Interviewer: This site mixes exposed hydrophobic side chains with charged ones, many of them acidic. A binder has to cover the greasy surface while accommodating the charges around it. The target is a response regulator receiver domain-containing protein from Arenibacter, and the starting design is a 75-residue minibinder.

Target sequence: MNHKNVLVVENSILDAILIKEAFNHKGIPCNVHLAQSGKEAMDFFKEQGLTLFSNSLDLVLINEELTQVGEVDLIASIKEKAATMVPIIVLTDTKDQSQQSQAPGANSYLAKPLEVTDFVNMINKVKNYWLEVVC

Starting design: MRAVQRRFREFVRIRELIDILRRTPNPEEREFVIRIIERLIKVLAESDDEEDAELYAFLRELVRDVRRRRRRRRR

Computed backbone of the complex, before any changes:
């Protein structure tokens, strides 16, 4: 089974469910791991260790709110452990403003649409571009 | 501040999911939304978080309203 592995770090349970269901609705089969905090995401990497890190993490979506865990930059941590090629997409709750706090190391920085349909469409575009076209 | 924006968005999105369920002519969209709602009910029902309890109550009220209104519209 040649599933793509996706990590989603998102503290909204509804948004996490929307993302997971959108990823699993059509297209390339995905294993979607949900972490509801930056700590849970870091614990995921500790438990899965180098095995998952070495050959199976294909995409990361992170809520901007969760990118700092204490003094640790989660994105930098992921890139250090993931052998450098995993795309990292940052999701923000910020209204359509040029919030200039861009997370270093992220491949894209996207504002979450308010409406479910637009949000799901955005997630489908992220899946298609980063898992089917670029990779 | 972000917590307030997140809670507001969650309530809006739940209402939208229910509206889609009531009005969509697309059976594939209806099934997708049903899966979201069912999963959400399950996860929220098991949560100890007070904010999740509020979302759960809101969701259950809206689902109950859908059931009551379906008879008026179809028959």

How do they meet?

Designer: All structures and binding changes here are computed, not measured, and reflect how a model judges each interface. The binder's first helix runs past the target's L14, D15 and the stretch from P113 to V116. Its second helix lies against the target's I13, I17, L18 and E21.

Interviewer: What does I14→Y do in the binder's first helix?

Designer: It is predicted to weaken binding. Isoleucine only grazes the target's L14, whereas tyrosine rests against it. Elsewhere, the binder's R6 loses contact with the target's S12 while other contacts form, so the cause is unclear. The starting sequence remains the working design.

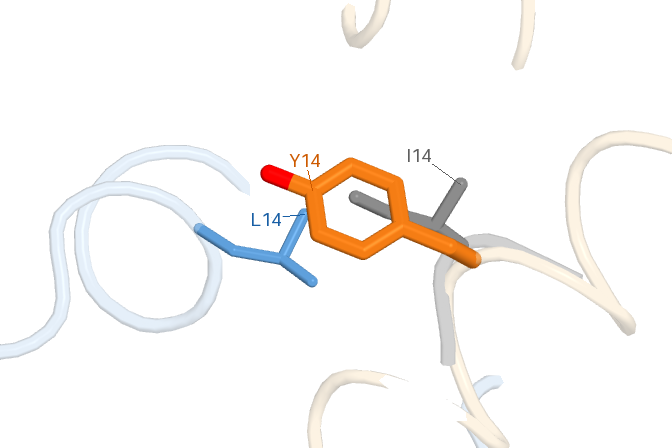
Binder I14→Y beside target L14, with the old side chain gray, the new one orange and target residues blue. Here and below, any dashes link polar atoms that lie close in one sampled model; the discussion ignores those that don't recur across predictions.

Interviewer: And L40→R, in the second helix?

Designer: Predicted binding is far weaker, and leucine stays. It normally sits on the target's L14 and I17, but this mutant cannot be placed reliably on the target. A charge is probably costly against that hydrophobic pair.

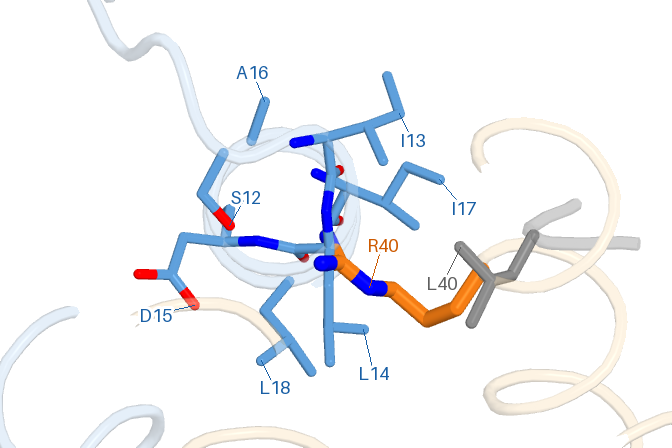
Binder L40→R, overlaid on the working design's pose, near target I13, L14, I17 and L18.

Interviewer: What about R13→V in the first helix?

Designer: This replacement is predicted to weaken binding and is dropped. Arginine touches the target's L14, V116 and F119, forms a salt bridge with D15, and hydrogen bonds to the backbone of P113 and L114. Valine keeps only the contacts with L14 and V116, suggesting that it is too short for this spot.

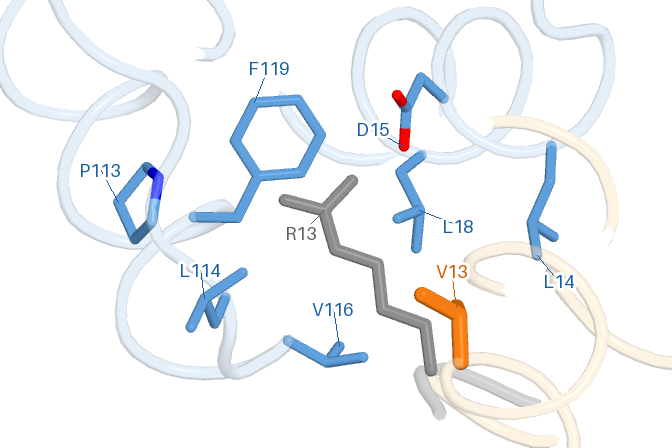
Binder R13→V among target L14, D15, P113, L114, V116 and F119.

Interviewer: How does E16→Q fare, a turn further along?

Designer: It is predicted to strengthen binding, so this mutant becomes the working design. Glutamate puts a negative charge beside the target's E115. Glutamine has a similar shape without the charge, and still lies against the target's E115 and V116. It keeps the hydrogen bond to the V116 backbone but loses the one to T117. Relief of repulsion plausibly outweighs that loss.

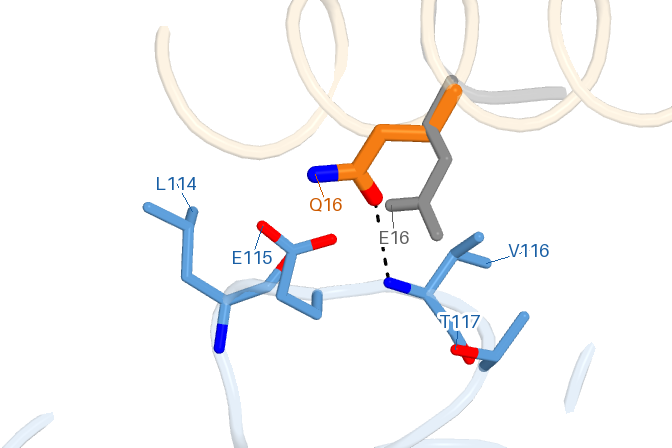
Binder E16→Q beside target L114, E115, V116 and T117.

Interviewer: With that glutamine in place, what comes of R13→Y?

Designer: Modelled binding strengthens, and the working design now carries Y13 with Q16. Tyrosine gives up arginine's salt bridge to the target's D15 and its hydrogen bond to the L114 backbone, but keeps the bond to P113. It retains packing against the target's L14, V116 and F119 and extends it to L18, P113, L114 and E115. The ring seems to fill this largely hydrophobic pocket better. Meanwhile, the binder's R9 picks up a salt bridge with the target's D15, which may compensate for the lost one.

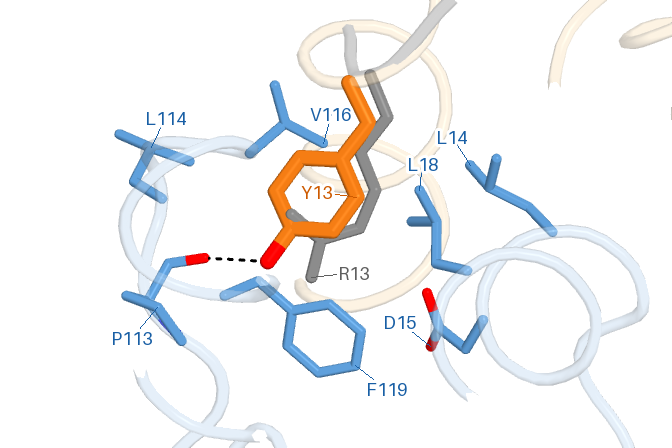
Binder R13→Y among target L14, D15, L18, P113, V116 and F119.

Interviewer: What if the binder takes Q16→L?

Designer: Predicted binding is about the same, so glutamine stays. Leucine cannot make glutamine's hydrogen bonds to the target's E115 and the backbone of L114 and V116, but it still leans on E115 and V116. Those bonds apparently bring little net benefit.

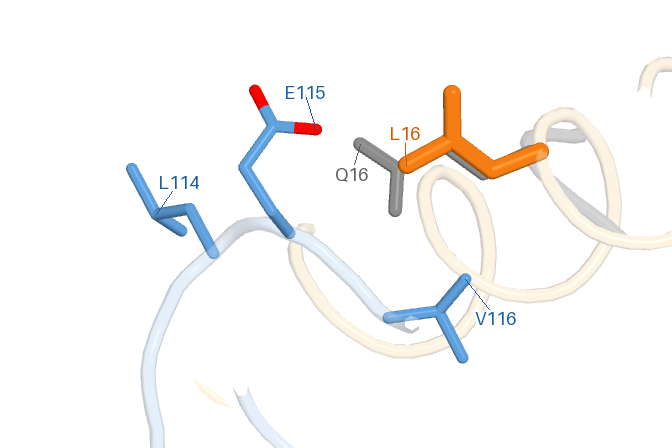
Binder Q16→L beside target L114, E115 and V116.

Interviewer: And Q16→R?

Designer: That also leaves modelled binding essentially unchanged, and is not kept. Arginine trades glutamine's hydrogen bonds for a salt bridge with the target's E115 and still touches V116. Since neutral, hydrophobic and positive side chains fare alike, avoiding a negative charge seems to be what matters here.

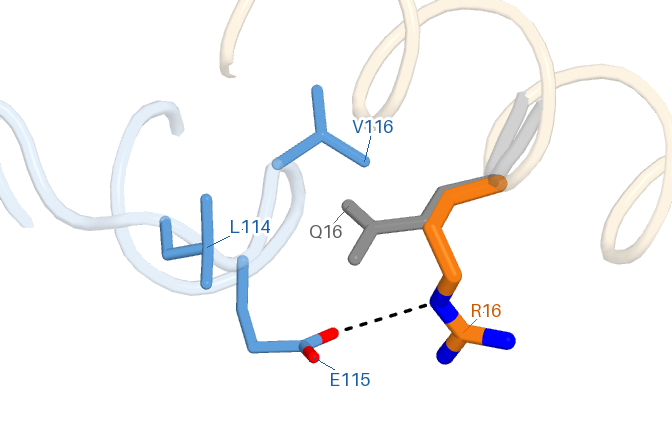
Binder Q16→R beside target L114, E115 and V116.

Interviewer: Near the start of the first helix, what does Q5→R do?

Designer: It makes no appreciable difference to predicted binding, so Q5 remains. Glutamine only brushes the target's D93 and T94, while arginine lies against D93 and hydrogen bonds to its backbone. That gain may be offset as the binder's R6 loses its hydrogen bond to target N11, and its V12 loses contact with target L114.

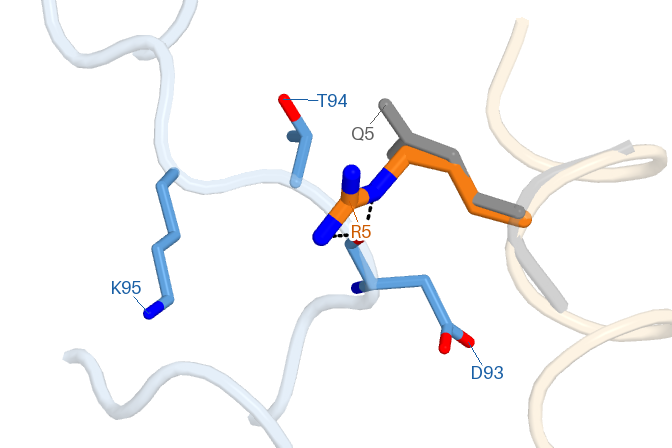
Binder Q5→R near target D93, T94 and K95.

Interviewer: How about I20→V, toward that helix's other end?

Designer: Binding is expected to hold level, and the working design keeps isoleucine. It skims the target's V116 and T117, and valine skims only T117. Such a peripheral side chain probably has little to lose from a small trim.

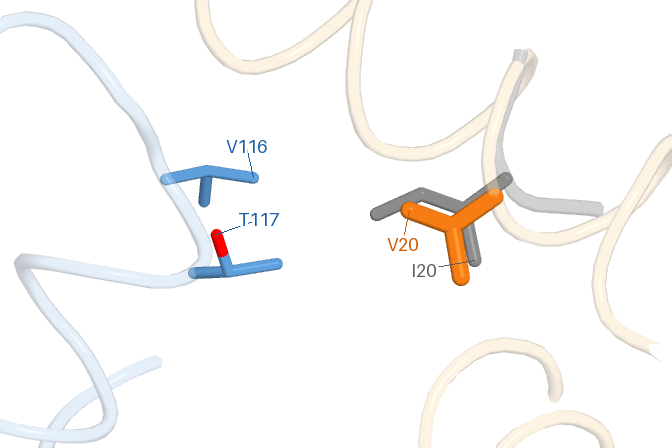
Binder I20→V near target V116 and T117.

Interviewer: What happens with R9→D in the same helix?

Designer: The replacement is predicted to weaken binding, so arginine stays. Although close to the target's positive K112, arginine forms salt bridges with D15 and D93 and rests against K112 and L114. Aspartate makes no consistent contact with the target. It is shorter, and its charge is likely a poor match for those acids.

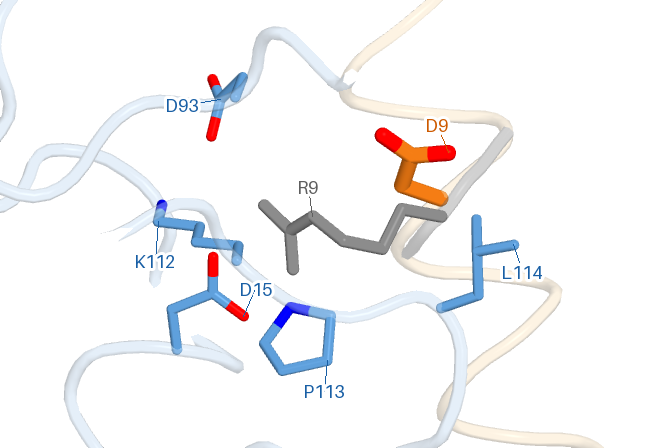
Binder R9→D near target D15, D93, K112 and L114.

Interviewer: And S47→I, in the loop after the second helix?

Designer: Weaker binding is predicted, and the mutant is set aside. Serine just reaches the target's I13, but isoleucine finds no stable contact despite being more hydrophobic. Further away, the binder's F8 and R9 come off the target's L114 while other contacts appear. The interface may shift, though the local contacts don't explain why.

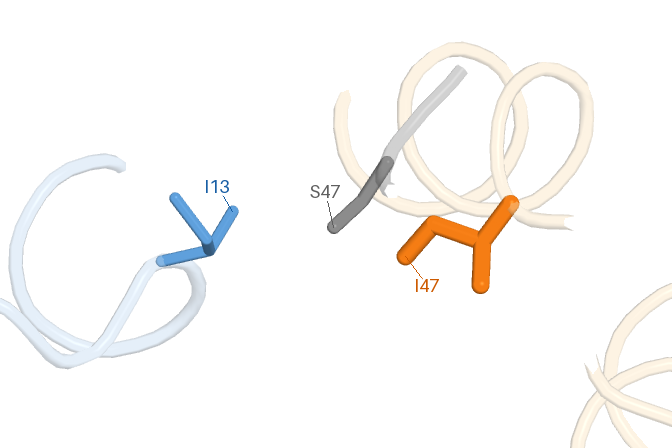
Binder S47→I near target I13.

Interviewer: What does the binder's L40→H do?

Designer: It is predicted to weaken binding greatly, so leucine is retained. Histidine touches the same target residues, L14 and I17, which shows that making a contact is not the same as suiting it. Taken with the arginine mutant, this suggests that the patch tolerates polar side chains poorly, although shape could also matter.

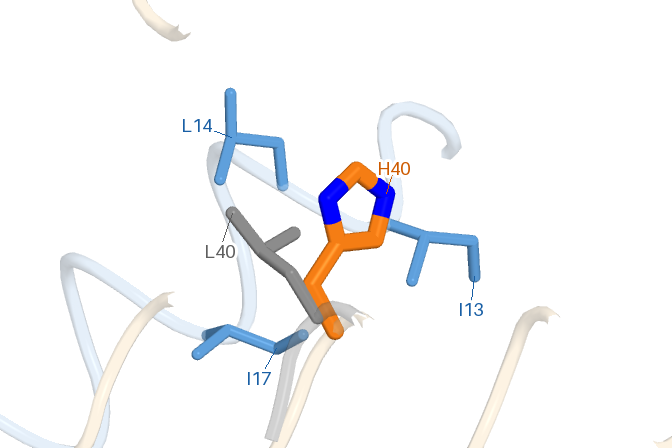
Binder L40→H beside target I13, L14 and I17.

Interviewer: How does I14→Y behave now that the binder carries Y13 and Q16?

Designer: Once more, modelled binding weakens and isoleucine stays. Tyrosine again turns a glancing contact with the target's L14 into a fuller one. Among other shifts, the binder's V43 and L44 lose their packing on the target's I17 and I13, respectively. In both backgrounds, the bulky ring may disturb how the helices sit.

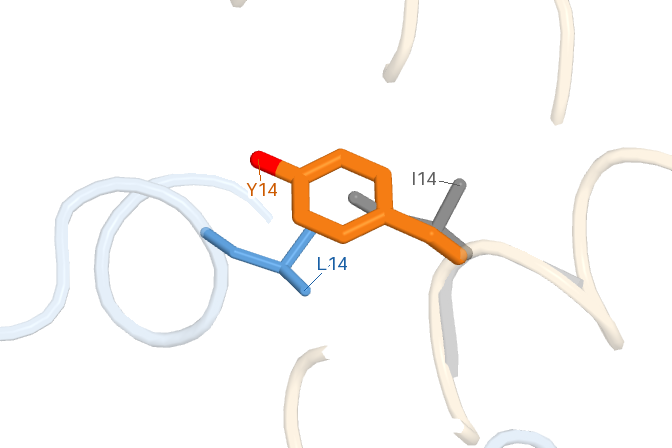
Binder I14→Y beside target L14.

Interviewer: What about I36→L in the second helix?

Designer: Predicted binding hardly moves, and the replacement is not adopted. Both side chains lie against the target's L18 and E21, and leucine also reaches I17. These similarly sized hydrophobic residues appear interchangeable here.

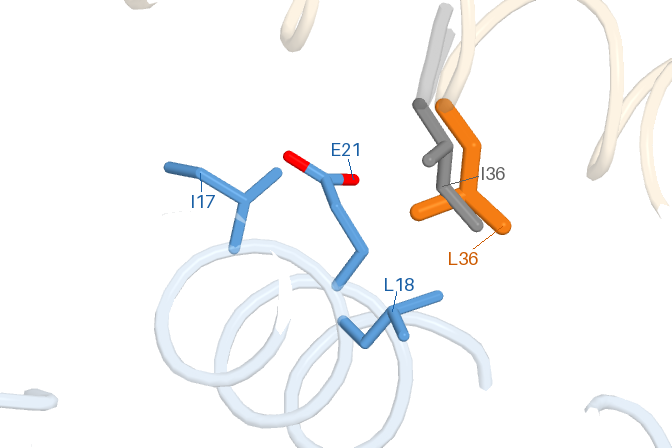
Binder I36→L beside target I17, L18 and E21.

Interviewer: And E10→H in the first?

Designer: The mutant is expected to bind about as well as the working design, which keeps E10. Histidine preserves the hydrogen bond to the target's S12 and the contact with L14, and swaps a like-charge approach to D15 for a hydrogen bond and packing. However, the binder's R6 and Q16 lose hydrogen bonds to the target's N11 and L114, respectively, which may cancel the benefit.

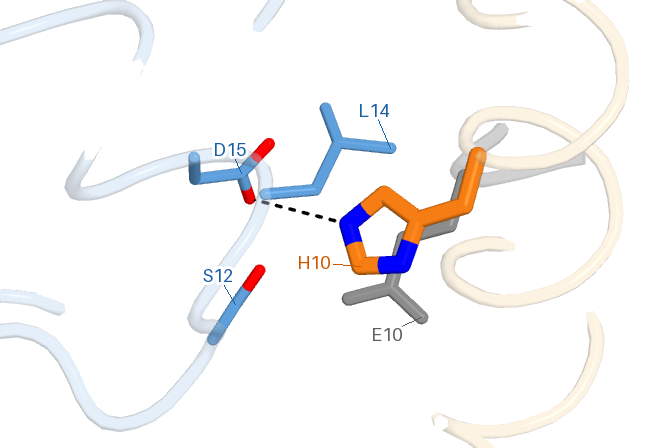
Binder E10→H beside target S12, L14 and D15.

Interviewer: What comes of the binder's R9→N?

Designer: It is predicted to weaken binding, so arginine remains. Asparagine scarcely reaches the target's D93, and the salt bridges to D15 and D93 are gone. Because a neutral side chain also suffers, repulsion alone is unlikely to explain the aspartate result. Arginine's reach, its positive charge or both seem to matter.

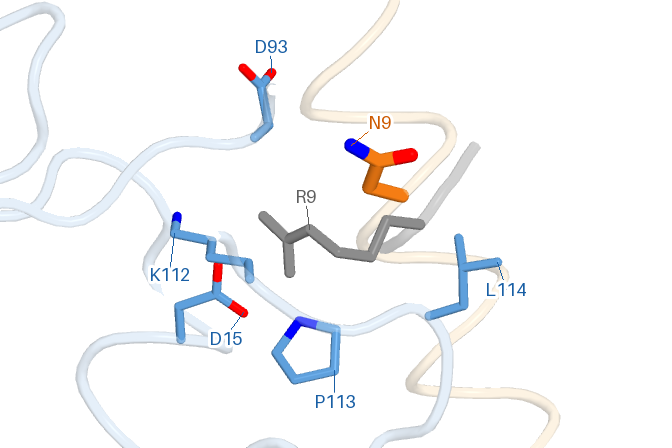
Binder R9→N near target D15, D93, K112 and L114.

Interviewer: Which design comes out best overall?

Designer: The one carrying E16→Q and R13→Y. It is predicted to bind more strongly than the start, and its interface is modelled with confidence.

Final design: MRAVQRRFREFVYIRQLIDILRRTPNPEEREFVIRIIERLIKVLAESDDEEDAELYAFLRELVRDVRRRRRRRRR

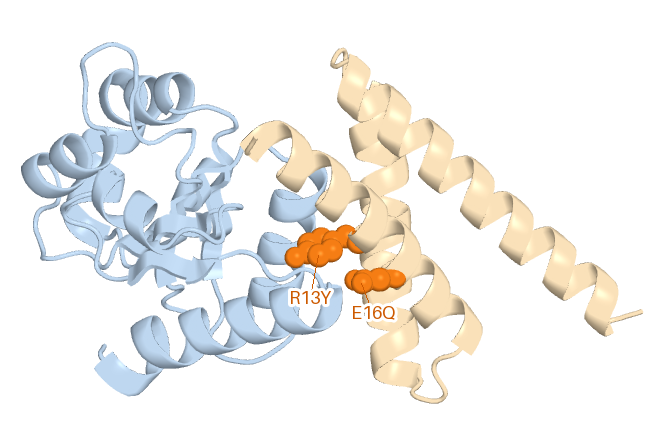
The whole final complex, with the target pale blue, the binder pale orange and the side chains from R13→Y and E16→Q as orange spheres.

Interviewer: So what does this target want from a binder?

Designer: On the first helix, the predictions favor tyrosine at position 13, packing among the target's L14, L18, V116 and F119 while hydrogen bonding to the P113 backbone. They favor arginine at position 9, spanning the target's D15 and D93. Position 16, beside the target's E115, accepts glutamine, leucine or arginine.

On the second helix, they strongly favor leucine at position 40, against the target's L14 and I17, while position 36 takes isoleucine or leucine. The binder's F32 and R35 also meet the target's E21 and H25, though no mutant tests their importance.

The predictions argue against arginine or histidine at binder position 40, short side chains at 9 and 13, a negative charge at 16, tyrosine at 14 and isoleucine at 47. Overall, they favor hydrophobic cover for the middle of the site, with charges that complement the acids around it.